Q: The target is a DUF4388 domain-containing protein from Desertifilum: MDSNPLLPQVRVNSTQLLGQLQSGRLLQVDPRCSGGFILRKRHHAEFVGAGGAIGGLFDLDCVELIPVGNAAIAHPETYEERQVAYTTRQQWSHTLQQATELLVPLQRAQAALTVLSDYLGTETATPVSDELLALLVGVLPKTIASLRQSGTVRATPSLQQSAC

The starting minibinder is: EEDEEDEELKAFYKFLKSRLMSKFEFTREFFKDIELFDKVFKKFKKVMKKLDDPDNYKKALKVFRLFRKNPNKSLEDLKEILEILED

A: All structures and binding outcomes here are computed predictions, not measurements.

Q: What does F15S do to the binder?

A: Phe15, in helix 1, rests against target His44, Thr100 and Leu135 through Gly138. The mutant is a far poorer predicted binder. It has no reliable bound model, probably because serine cannot fill that largely hydrophobic patch.

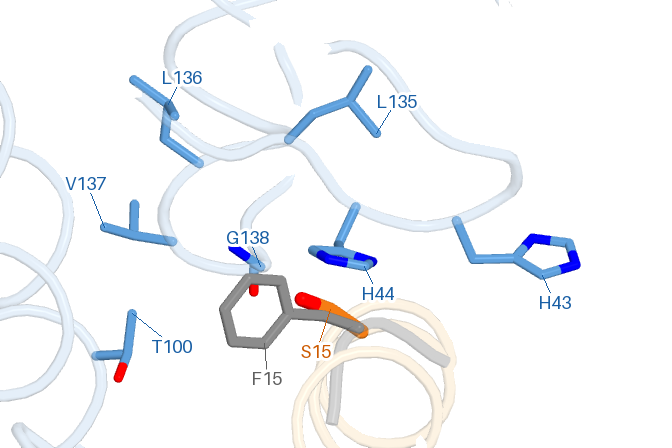
F15S, with the old side chain gray, the new one orange, and target residues including His44 and Leu135 blue. The close-ups each come from a single predicted structure, whose polar contacts are dashed; the text goes by what most predictions agree on, which may be fewer bonds.

Q: What about F15I, S18H and F64R together?

A: Besides Phe15, this replaces Ser18, which touches target His43 and hydrogen-bonds to His44, and Phe64, which contacts target Gln97. The combination is predicted to impair binding severely. No dependable pose emerges, and the mutations' effects cannot be separated.

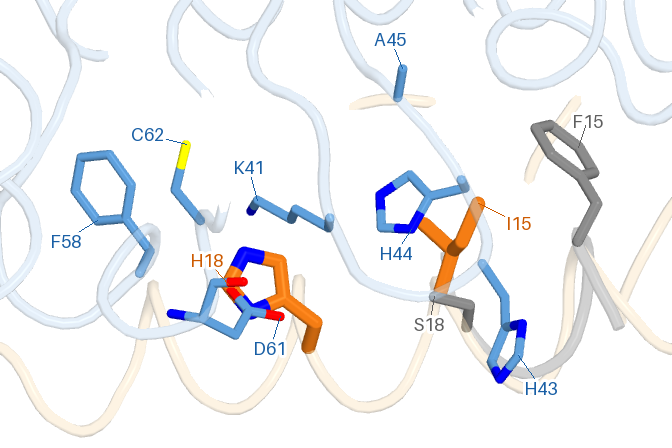
F15I and S18H laid onto the earlier design's pose, near target His43 and His44.

Q: And E29W?

A: Glu29 lies against target Leu57. Predicted binding is essentially unchanged. Tryptophan meets the same leucine and finds no new partner, so the baseline stays.

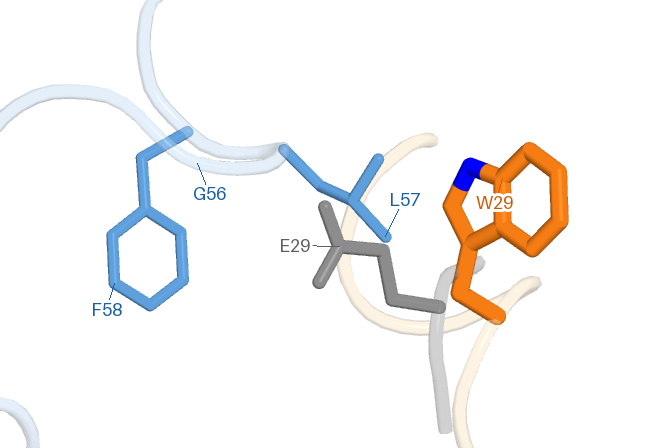
E29W beside target Gly56, Leu57 and Phe58.

Q: How does S18D fare?

A: Ser18 sits against target His43 and His44. The mutant is predicted to bind more weakly. Its placement is uncertain; a larger, charged group may fit poorly there.

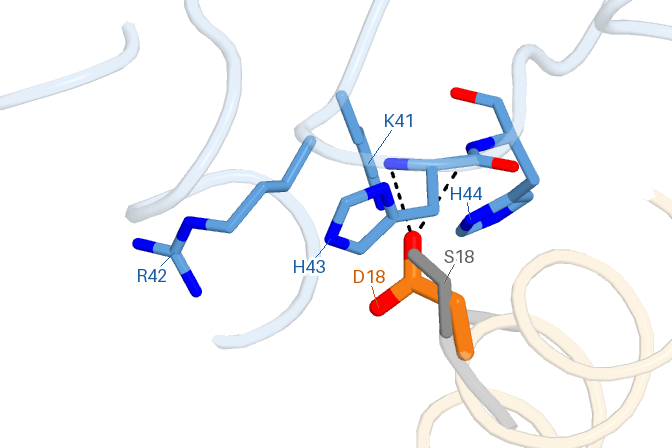
S18D near target His43 and His44.

Q: What happens with A11V, F12Y and K14L?

A: Ala11 touches target Leu140, Phe12 target Arg108 and Gly138, and Lys14 target His43. Predicted binding holds level, and the mutations are not kept. Val11 shifts to target Gly138 and Val139, and Tyr12 adds a hydrogen bond to the target Thr100 backbone, but hydrogen bonds lost elsewhere may offset the gains.

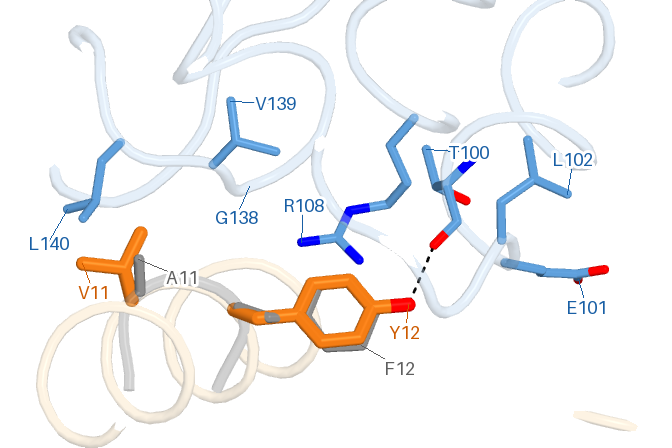
F12Y and A11V near target Thr100, Arg108 and Val139.

Q: And E7K, F26L and F64L?

A: Glu7 forms a salt bridge with target Lys142, while Phe26 and Phe64 meet target Phe58 and Gln97, respectively. This is a comparable predicted binder, so the baseline stands. The bridge disappears, but both leucines preserve the packing, suggesting neither ring is essential.

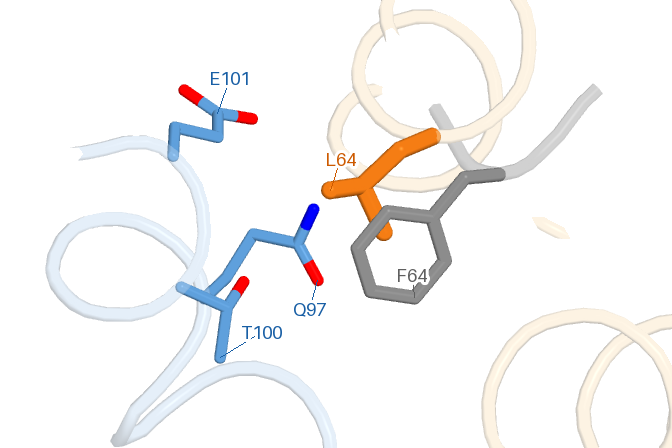
F64L beside target Gln97 and Glu101.

Q: What does F64R do alone?

A: Phe64, in helix 3, leans on target Gln97 and hydrogen-bonds to it through the backbone. The mutant is predicted to bind far more tightly and becomes the baseline. Arg64 keeps the backbone bond and forms a salt bridge with target Glu101. Complementary charge is the likely reason, since leucine also reaches Glu101 without a net gain in its combination. The earlier loss alongside F15I and S18H therefore probably stems from one or both of those.

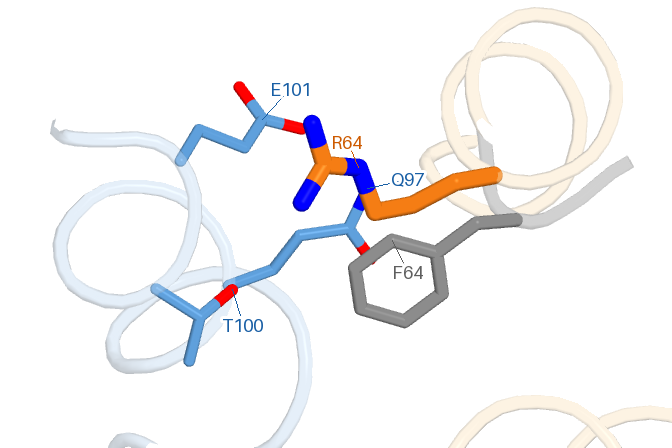
F64R beside target Gln97, Thr100 and Glu101.

Q: What about adding F12W, F26L and I34K?

A: Phe12 contacts target Arg108 and Gly138; Phe26 now meets target Phe58, Tyr86, Arg89 and Gln90; Ile34, in helix 2, has no consistent partner. The trio is predicted to stabilize the complex and is carried forward. Trp12 keeps the same neighbors, Leu26 loses Tyr86, and Lys34 stays off the interface, so the contacts do not explain the gain.

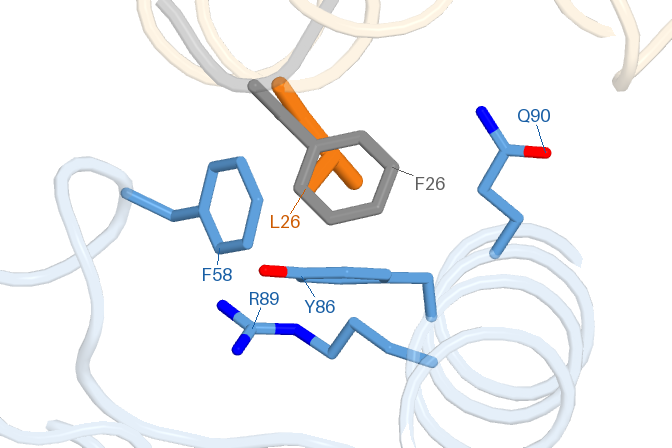
F26L among target Phe58, Tyr86, Arg89 and Gln90.

Q: How does K23Q compare with that baseline?

A: Lys23 hydrogen-bonds to target Ser93. Predicted binding is similar, and lysine stays. Glutamine bonds to target Gln97 instead, apparently an even trade.

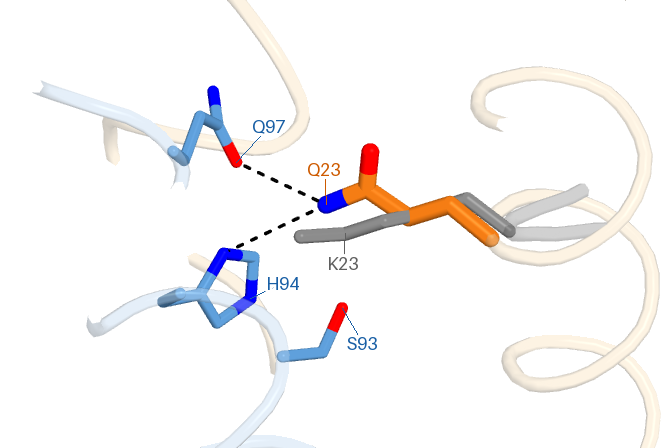
K23Q near target Ser93 and Gln97.

Q: And E4P?

A: Glu4, early in helix 1, forms a salt bridge with target Lys142. The complex is predicted to be about as stable, and the baseline remains. Proline only grazes the lysine, suggesting the bridge contributes little.

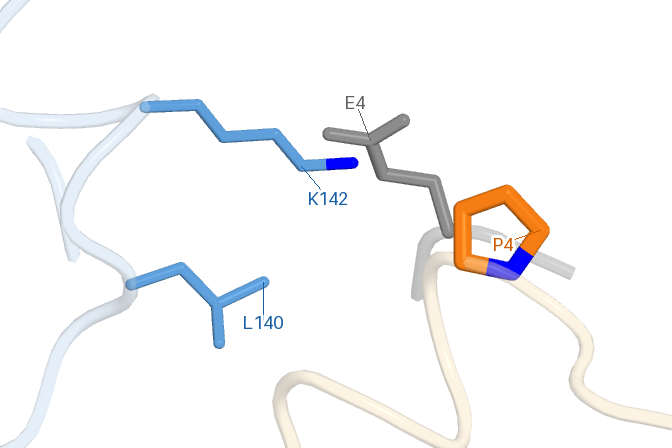
E4P near target Leu140 and Lys142.

Q: What does S18L do?

A: Ser18 still hydrogen-bonds to target His44, beside His43. The mutation is predicted to destabilize the complex greatly, leaving no trustworthy pose. Leucine, like aspartate, is larger and lacks the hydroxyl, so crowding or a lost bond may be responsible.

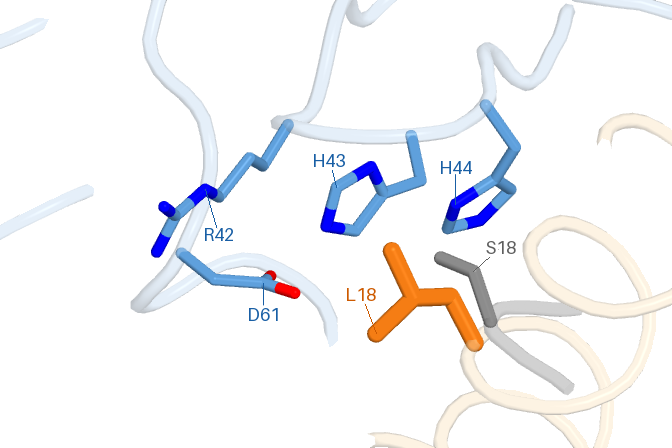
S18L near target His43, His44 and Asp61.

Q: What about E4H?

A: This also replaces the glutamate paired with target Lys142. Predicted binding hardly moves, so Glu4 stays. Histidine merely brushes target Leu140 and Lys142, again implying a dispensable bridge.

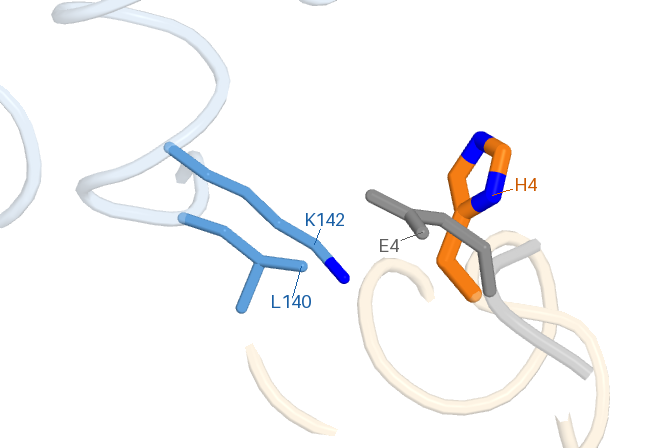
E4H near target Leu140 and Lys142.

Q: How do E8M, S22A and R64I fare?

A: Glu8 touches target Pro105 and Leu140 and hydrogen-bonds to Thr143. Ser22 skims target Lys41, His44, Glu46 and Asp61, while Arg64 contacts target Gln97 and Glu101. The mutant is predicted to bind much more weakly. Most packing survives, but the bonds to Thr143 and Gln97 vanish. Losing the positive charge near Glu101 plausibly matters, though no mutation is isolated.

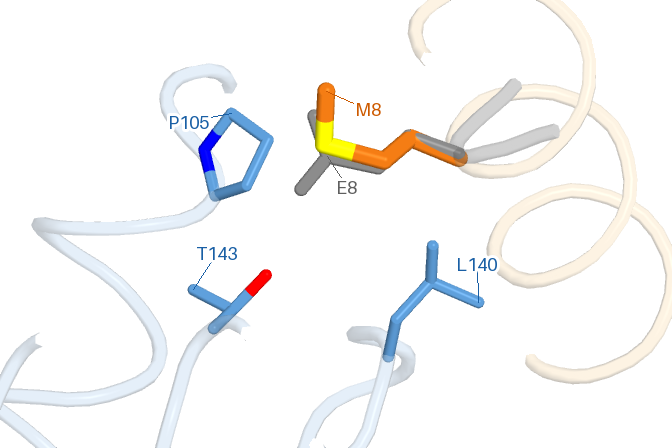
E8M beside target Pro105, Leu140 and Thr143.

Q: And E7S?

A: In this baseline, Glu7 only grazes target Leu140. The mutant is an equivalent predicted binder and is not adopted. Serine makes the same faint contact, consistent with a peripheral position.

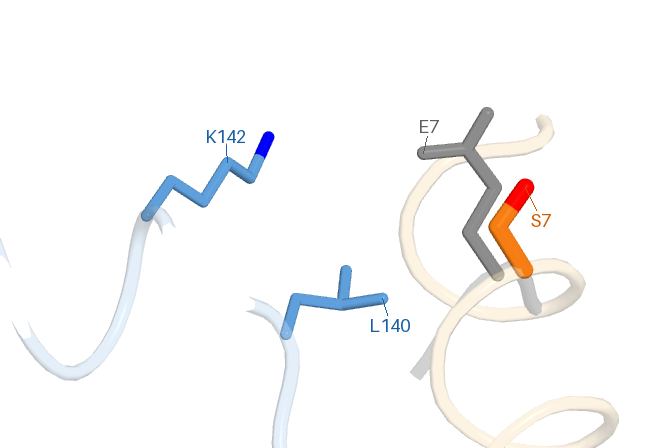
E7S near target Leu140 and Lys142.

Q: What happens with R19D, F30H and F67Y?

A: Arg19 lies along target His44, Gln97 and Thr100 and bonds to the Ser93 backbone. Phe30 covers target Tyr86 and Gln90, and Phe67 brushes target Gln97. Together the mutations are predicted to impair binding sharply. Asp19 retains only His44, His30 scarcely reaches its neighbors, and Tyr67 remains marginal. Shorter side chains at 19 and 30 may share the blame.

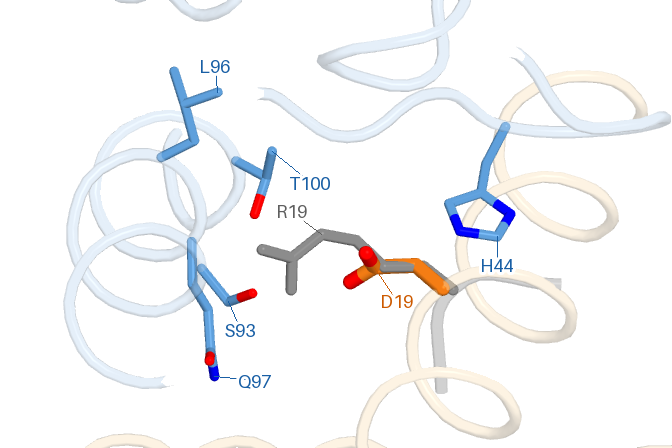
R19D near target His44, Ser93, Gln97 and Thr100.

Q: And F15V, S22Y and P71H?

A: Phe15 occupies the patch around target Leu135, Ser22 makes only glancing contacts, and the backbone of loop residue Pro71 bonds to target Gln90. This is a much poorer predicted binder. Val15 loses target Thr100 and Leu136, and His71 trades its bond for contact with target His94, although Tyr22 gains partners. An underfilled patch at 15 is a likely cause, as with serine.

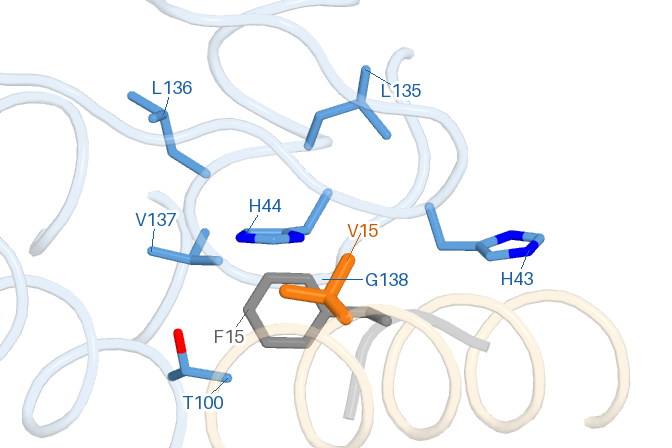
F15V among target His44, Thr100 and Leu135 through Gly138.

Q: What about E7L, W12Q and S18L?

A: Glu7 skims target Leu140, Trp12 rests on target Arg108 and Gly138, and Ser18 bonds to target His44. The set is predicted to destabilize the complex heavily. No convincing pose results; S18L could suffice to explain this, given its effect alone.

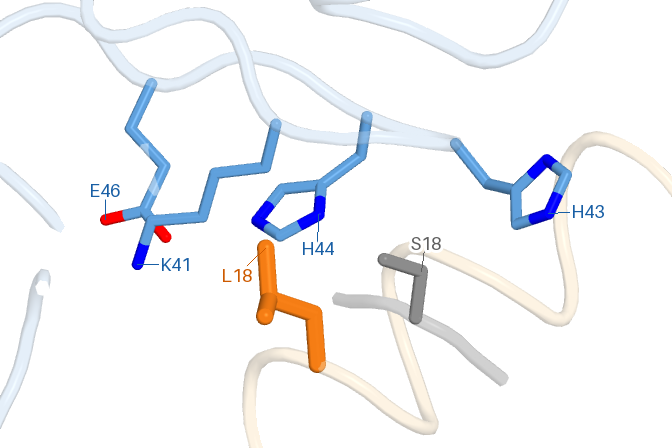
S18L laid onto the earlier design's pose, near target His43 and His44.

Q: What does S22Y do alone?

A: Ser22 lightly touches target Lys41, His44, Glu46 and Asp61. Predicted binding is about the same, and serine stays. Tyrosine fits against target His44, Glu46 and Phe58 and hydrogen-bonds to Arg89 and Ser93; why this brings no gain is unclear. It does point to F15V or P71H as the trouble in the earlier combination.

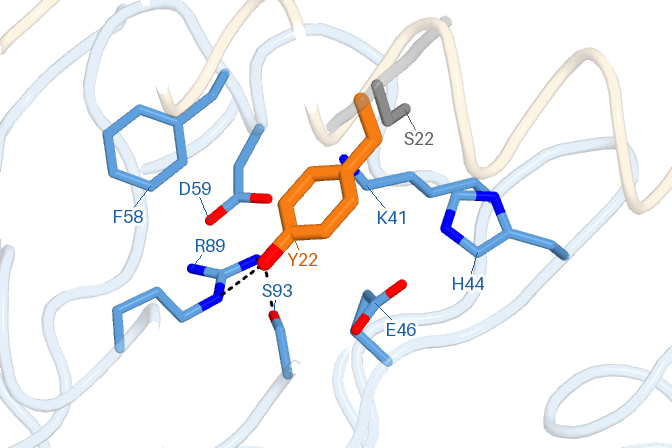
S22Y among target Glu46, Phe58, Arg89 and Ser93.

Q: Which design is best overall?

A: The one carrying F12W, F26L, I34K and F64R, a far better predicted binder than the start, with a confidently modeled interface: EEDEEDEELKAWYKFLKSRLMSKFELTREFFKDKELFDKVFKKFKKVMKKLDDPDNYKKALKVRRLFRKNPNKSLEDLKEILEILED

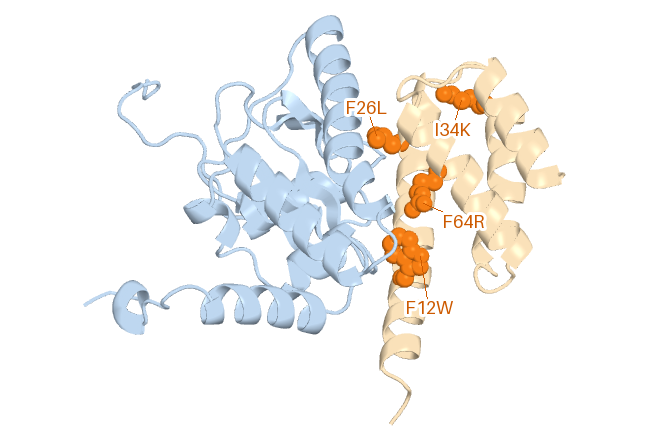
The final complex, with the target pale blue, the binder pale orange and the changed side chains as orange spheres.

Q: What does this target want from a binder?

A: On helix 1, the predictions favor a large hydrophobic ring at 15, against target His44, Thr100 and Leu135 through Gly138, and a small serine at 18, bonding to His44. On helix 3, they favor arginine at 64 near target Glu101, although binder Arg68 holds the salt bridge in the final model. Support for binder Glu8, Trp12, Arg19, Leu26 and Phe30 comes only from combined mutations.

The predictions disfavor shrinking position 15, enlarging 18 and, less certainly, making 19 acidic. The substitutions at 4, 7, 23 and 29 appear to matter little, and tyrosine at 22 shows that extra contacts need not improve predicted binding.